Engineer: The target is a bacterial thioredoxin-like fold domain-containing protein: MKILVFSKKDISVIEENYLKDFYDTLQRDNYEVVPVDTEEVDGIAKAEIYDIYSTPSVVVTTNDGTFIQGWKGEIPPLSEVKYYLLT

The starting binder is a nanobody: QVQLVETGGGLVQAGGSLRLSCAASGNIFSIQVMGWYRQAPGKQRELVAAISREGRTVYADSVQGRFTISRDNAKNAVYLQMNSLTPEDTAVYFCNALELTRGGPVKLYHYWGQGTQVTVSS

In silico complex, binder last:
């Protein structure tokens, strides 16, 4: 499972702290967390694949990139993400 | 396919306890995760707790330390022990199961029970 986190470069300190908690917790548990900068060409292309038009957003995929679940325009509670990682 | 039957809901005083049960039947071999969601009037359905076949658990922050999820794999059942209840816990509680198949294309299915009402009076 991969966790894609869609964000811009310039985010508030509050948003940065939320994302840091996501990264720290998920990486400690050996999940692949992939930051996606929606202001870069590669990030724009990836956002289009998963129909992401707002940030912040979170998407859970299989290792080959198949969509499992997404939260568009929000950072969900970590428990909501971890639910899908129990598989 | 998969059927989920909840029991154990009801009316309880604040500070009290309830135990919810959910039994799964049907084609249960691909079920990876079982758990509980709840929905209060005018609110969106939210995760309460979930448990994997191997016993790994997840809890919503709002119930951490008060609720305990457990699983009996022999009975294909999950249980939610709810302690220190408050009126904010009033909701319909839905049993949930998550199937993820990998034998061909990856497919994800949610299965839902009919729900059981939990009402916590002050």
């Amino acid at each position: 499972m991969k966790i894609l986190v869609f964000s811009k470069k310039d985010i508030s300190v509050i948003e940065e702290n939320y994302l840091k908690d996501f990264y720290d917790t998920l990486q400690r548990d050996n999940y692949e967390v992939v930051p996606v900068d929606t202001e870069e060409v590669d990030g724009i292309a990836k956002a289009e694949i998963y129909d992401i038009y707002s940030t912040p957003s979170v998407v859970v995929t299989t290792n080959d990139g198949t969509f499992i679940q997404g939260w568009k325009g929000e950072i969900p509670p970590l428990s909501e993400v971890k639910y899908y990682l129990l598989t | 396919q998969v059927q989920l039957v909840e029991t154990g809901g009801g009316l309880v005083q604040a500070g009290g306890s309830l135990r919810l049960s959910c039994a799964a039947s049907g084609n249960i071999f691909s079920i990876q995760v079982m758990g509980w969601y709840r929905q209060a009037p005018g609110k969106q359905r939210e995760l309460v707790a979930a448990i994997s076949r191997e016993g790994r658990t997840v809890y919503a922050d709002s119930v951490q330390g008060r609720f305990t999820i457990s699983r009996d794999n022999a009975k294909n059942a999950v249980y939610l022990q709810m302690n220190s209840l408050t009126p904010e816990d009033t909701a319909v509680y839905f049993c949930n199961a998550l199937e993820l198949t990998r034998g061909g294309p990856v497919k994800l299915y949610h299965y839902w029970g009919q729900g059981t009402q939990v009402t916590v009076s002050s």

How does it sit?

Analyst: All structures and binding effects here are computed, not measured. Numbering is sequential along each chain, with no antibody scheme. The nanobody covers a target helix carrying S79, K82, Y83, Y84 and L86. Binder V33, Y37, L47, A50, L98 and H110 surround target Y83, and binder N96 hydrogen-bonds to it. CDR2 lies against target L86, while CDR3 reaches across target Y84 to I68 and T62.

Engineer: What do I51P in CDR2 and N96S in CDR3 do?

Analyst: Predicted binding is greatly reduced, and no reliable pose emerges. I51 only grazes target L86, but proline may distort the binder's backbone. Serine may also be too short to keep the hydrogen bond to target Y83.

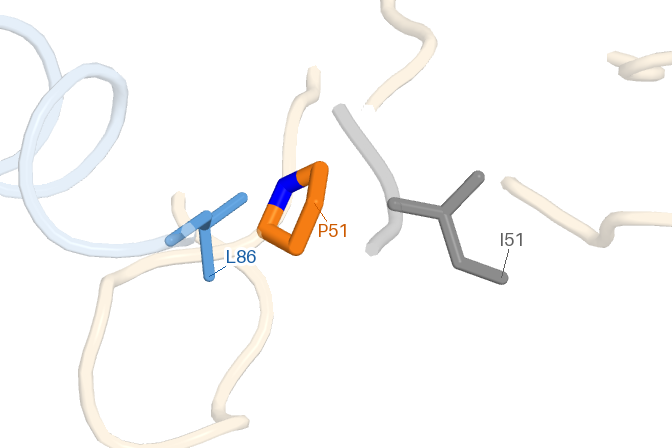
I51P beside target L86, overlaid on the starting pose, with the old side chain gray, the new orange and the target blue. Here and below, any dashes link polar atoms that lie close in one sampled model; the discussion ignores those that don't recur across predictions.

Engineer: And S52M with R56V, both in CDR2?

Analyst: They are predicted to weaken binding sharply, leaving the placement uncertain. R56 rests on target L86 and hydrogen-bonds to its backbone, a bond valine's side chain cannot make. Methionine may crowd the spot where S52 brushes that leucine.

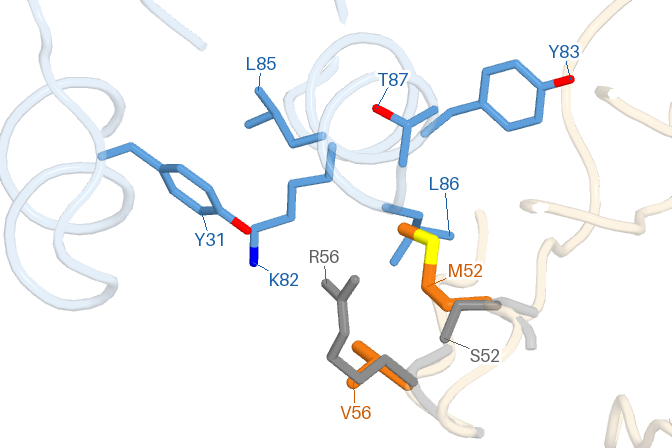
S52M and R56V overlaid on the starting pose, near target Y83, L85 and L86.

Engineer: What about S52A with L98D in CDR3?

Analyst: That mutant is far inferior by the score, with no dependable pose. L98 lies against target Y83, Y84 and T87, and burying a carboxylate beside those rings is probably costly, though S52A may contribute.

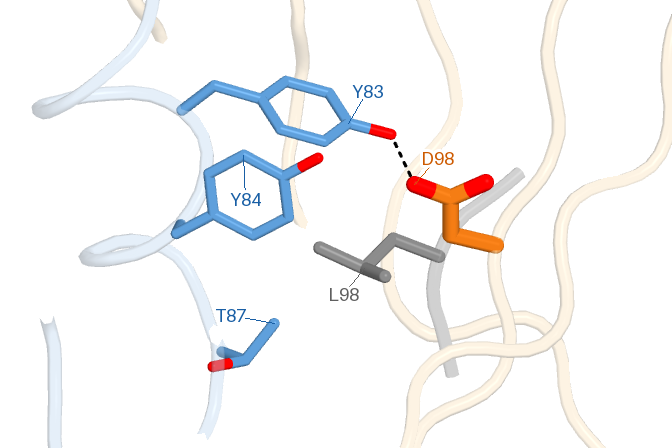
L98D with target Y83, Y84 and T87.

Engineer: V33L in CDR1 with V106P in CDR3?

Analyst: The pair is predicted to be very damaging. V33 fits against target Y83, L86 and T87, and V106 against target T62. The mutant cannot be placed confidently; leucine's shape may fit poorly, or proline may bend CDR3.

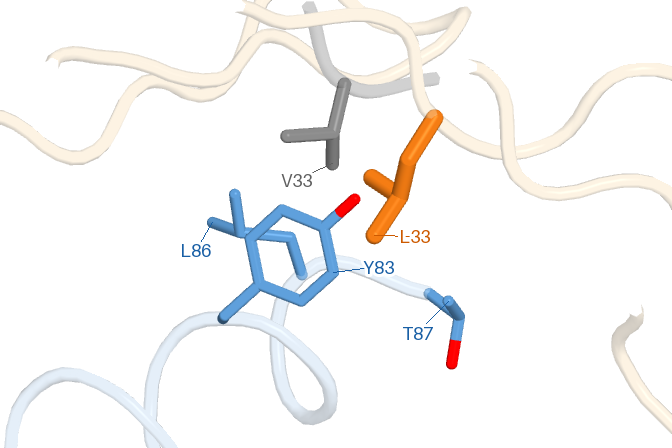
V33L with target Y83, L86 and T87.

Engineer: How about S52T with L100R in CDR3?

Analyst: Predicted binding is reduced, and the pose is unresolved. S52 only skims target L86, as L100 does target M1, I68 and T87, so the contacts explain little.

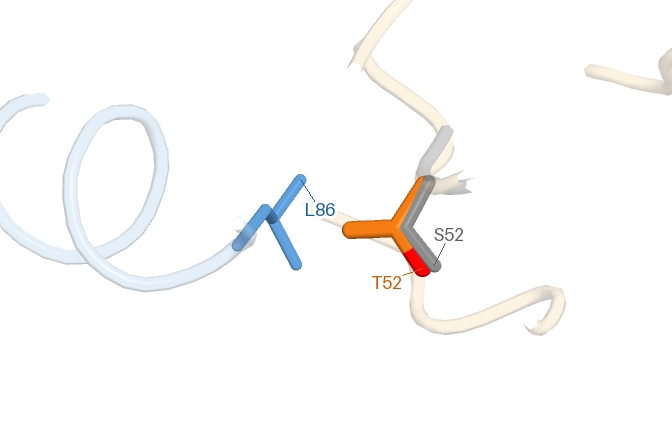
S52T overlaid on the starting pose, beside target L86.

Engineer: Suppose V33L comes with A50Y in CDR2?

Analyst: By the score it is much inferior, with no trustworthy pose. Both original side chains touch target Y83, so enlarging them together may leave its ring too little room.

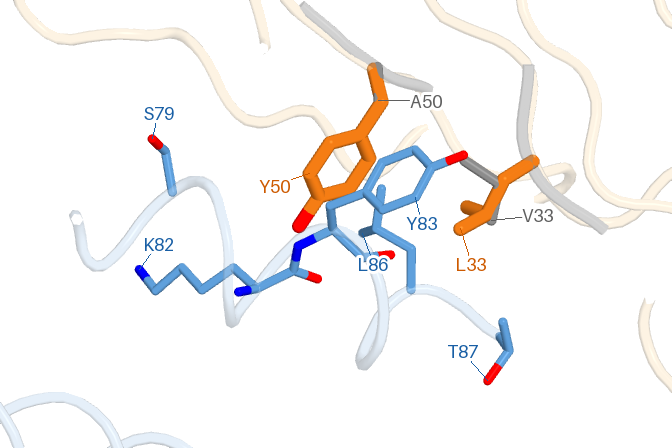
V33L and A50Y overlaid on the starting pose, near target Y83 and L86.

Engineer: What of L108G and H110T in CDR3?

Analyst: These are predicted to weaken binding greatly, and no clear pose remains. L108 covers target I68 and Y84, while H110 touches target Y83 and hydrogen-bonds to Y84. The smaller replacements probably leave that patch uncovered.

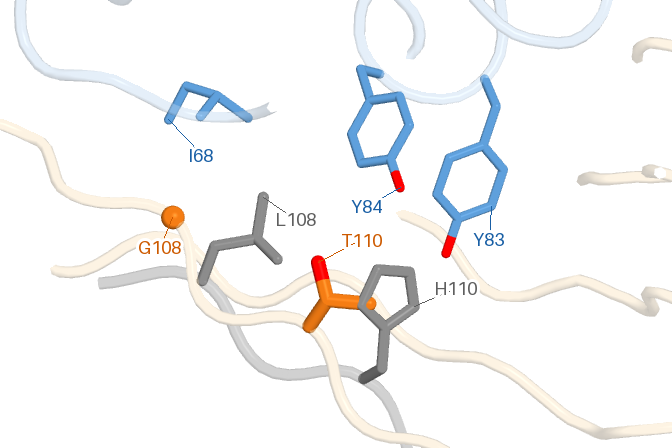
L108G and H110T with target I68, Y83 and Y84.

Engineer: R56P and Y59L in CDR2?

Analyst: Predicted binding is essentially unchanged, so the starting design remains the incumbent. Proline loses the hydrogen bond and most contact with target L86, while position 59 still just brushes target S79. The arginine's bond therefore seems dispensable.

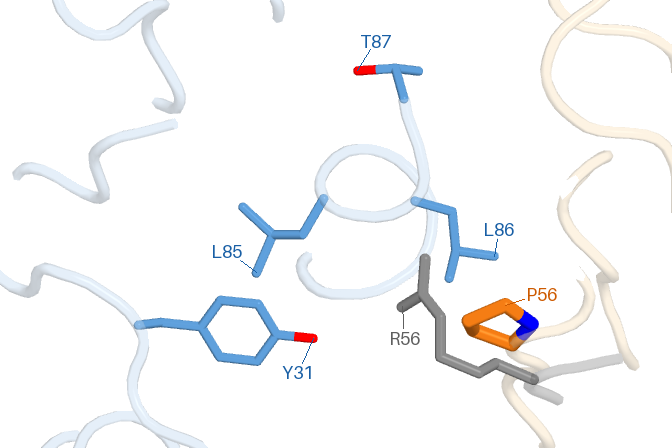
R56P with target Y31, L85, L86 and T87.

Engineer: What happens with R56E and V106I?

Analyst: Predicted binding is improved, and this mutant becomes the incumbent. E56 gives up the backbone bond and scarcely reaches target L86, while I106 keeps the contact with target T62. Isoleucine's extra carbon or the charge reversal could help, but the contacts do not settle which.

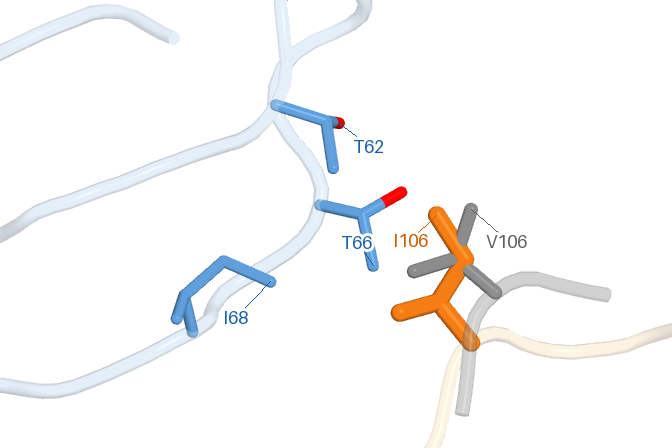
V106I with target T62, T66 and I68.

Engineer: And V33I with the reversion E56R?

Analyst: They are predicted to be tolerated, with no clear gain, so neither is kept. I33 reaches target T87, which the incumbent's valine no longer does, R56 bonds to the backbone of target L85 and L86, and I106 gains target I68. Losses may offset this: binder Q32, Y37 and L98 come off target T87, Y83 and Y84, respectively.

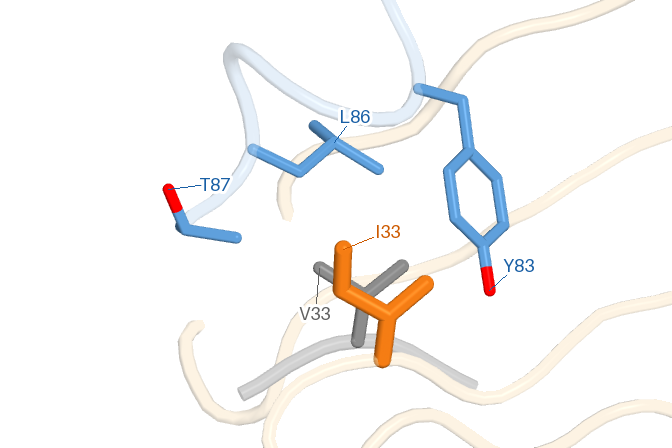
V33I with target Y83, L86 and T87.

Engineer: A50L with I106V?

Analyst: This mutant is far inferior by the score and lacks a convincing pose. Valine at 106 already serves against target T62 in the starting design, so the likelier cause is leucine at 50 crowding target Y83.

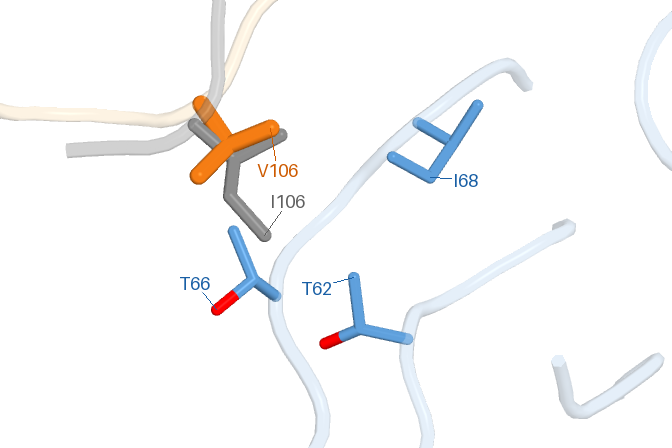
I106V overlaid on the incumbent's pose, near target T62, T66 and I68.

Engineer: What about A50D with R102F in CDR3?

Analyst: Predicted binding is severely reduced, with no settled placement. R102 only grazes target M1 and T87, whereas A50 sits against target Y83. Aspartate adds both bulk and charge there, which plausibly matters more.

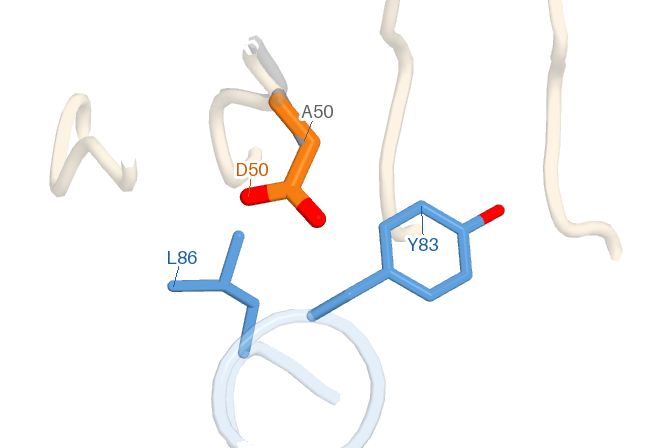
A50D overlaid on the incumbent's pose, near target Y83 and L86.

Engineer: How do I28T and V33I in CDR1 fare?

Analyst: They are predicted to strengthen binding, and both are carried forward. I33 adds target T87 to its contacts with Y83 and L86, although binder Q32 and Y37 lose their packing. Isoleucine may fill the space better while keeping valine's branching near the backbone. Position 28 has no lasting target contact either way, but an indirect contribution is possible.

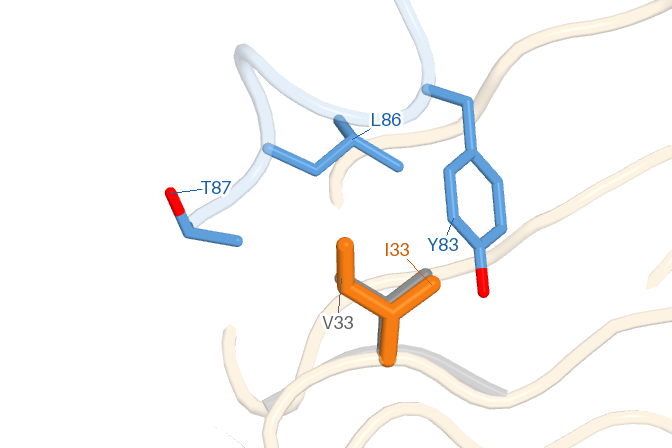
V33I beside target Y83, L86 and T87.

Engineer: S52N with L100V?

Analyst: The pair is predicted to be advantageous and joins the incumbent. Where serine hardly meets target L86, asparagine rests on it and hydrogen-bonds to its backbone. That may outweigh V100 drawing back from target T87, and binder L47 and H110 losing packing on target E80 and Y84, though neither mutation appears alone.

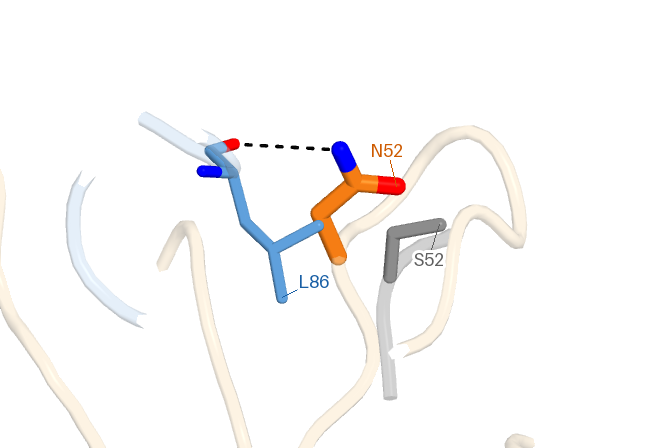
S52N with target L86.

Engineer: What do I51F and N96V give?

Analyst: Predicted binding is reduced, and the nanobody sits differently. F51 has no stable target contact, and V96 merely brushes target V41. Valine cannot supply asparagine's hydrogen bond to target Y83, which may help fix the orientation.

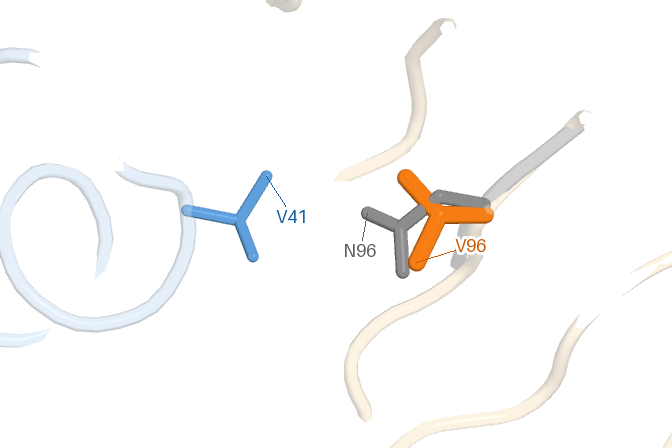
N96V near target V41, with the incumbent overlaid on the mutant's pose.

Engineer: And E56R with L108G?

Analyst: That combination is predicted to be highly damaging. Glycine loses the packing on target I68 and Y84, and R56 only skims target L86, although binder L47 regains target E80. Since arginine at 56 is tolerated earlier, the missing leucine is the stronger suspect.

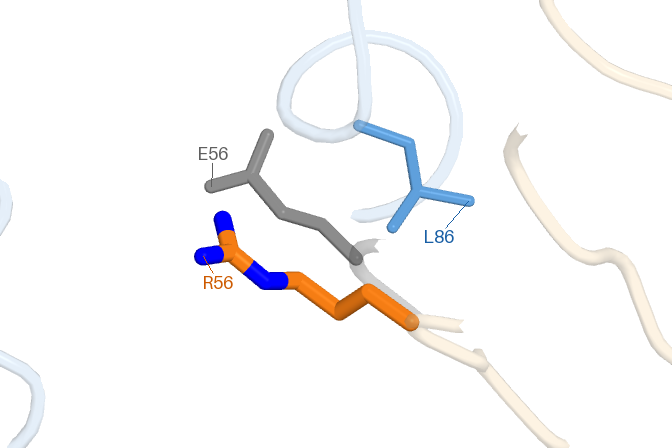
E56R with target L86.

Engineer: I33W with I51S?

Analyst: They are predicted to weaken binding substantially, and the pose shifts. W33 lies on target V41, I44 and E48, hydrogen-bonding to the glutamate, while S51 makes no consistent contact. Tryptophan is probably too large for isoleucine's place among target Y83, L86 and T87.

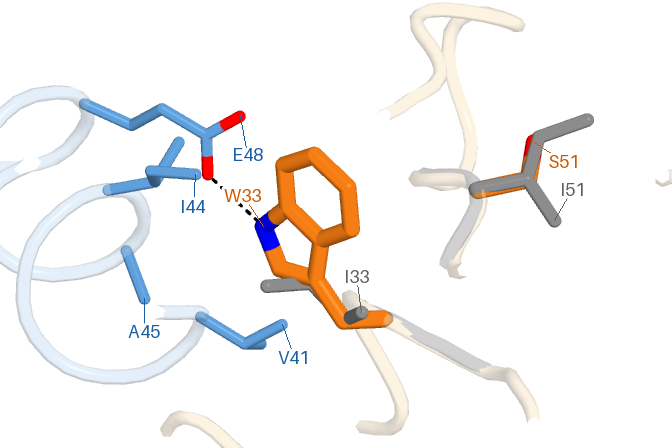
I33W and I51S near target V41, I44 and E48, with the incumbent overlaid on the mutant's pose.

Engineer: What about I51V with N52V?

Analyst: The mutant is greatly inferior by the score and adopts another pose. V52 meets target I44 instead of L86, and V51 loses its faint contact. Removing the amide that bonds to the target backbone is a plausible cause, though I51V may share responsibility.

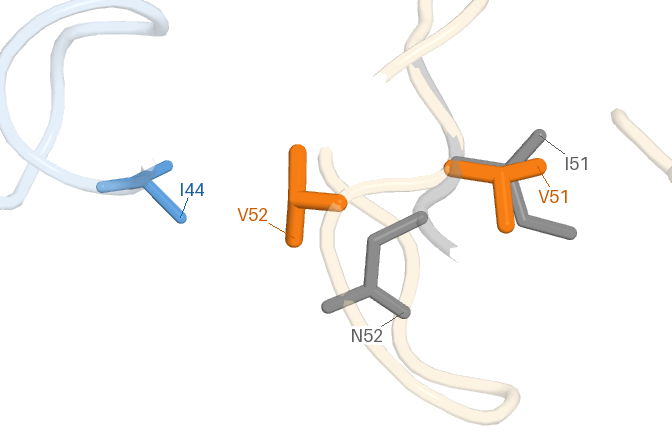
N52V and I51V near target I44, with the incumbent overlaid on the mutant's pose.

Engineer: Which design is best overall?

Analyst: The one carrying I28T, V33I, S52N, R56E, L100V and V106I: QVQLVETGGGLVQAGGSLRLSCAASGNTFSIQIMGWYRQAPGKQRELVAAINREGETVYADSVQGRFTISRDNAKNAVYLQMNSLTPEDTAVYFCNALEVTRGGPIKLYHYWGQGTQVTVSS

Its predicted binding is greatly improved over the start, with moderate confidence in the modelled interface.

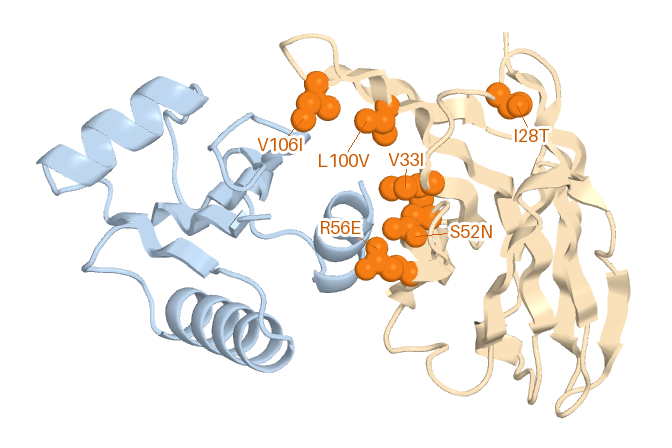
The final complex, with the target pale blue, the binder pale orange and the changed side chains as orange spheres.

Engineer: What does this target want from a binder?

Analyst: The predictions favor a snug, mostly nonpolar cradle for target Y83, built from binder I33, L47, A50, L98 and H110, with a hydrogen bond from N96. At target L86 they favor aliphatic packing from binder I33 and V58, plus an amide at 52 that reaches the backbone. In CDR3, they favor leucine at 108 over target I68 and Y84, histidine at 110 bonding to Y84, and a branched nonpolar residue at 106 near target T62 and T66.

Because the mutations come in pairs, individual preferences are inferences. Still, the predictions argue against bulk or charge at binder position 50, leucine or tryptophan at 33, charge at 98 and glycine at 108. They also favor keeping N52, N96 and even I51, which hardly touches the target but may support CDR2.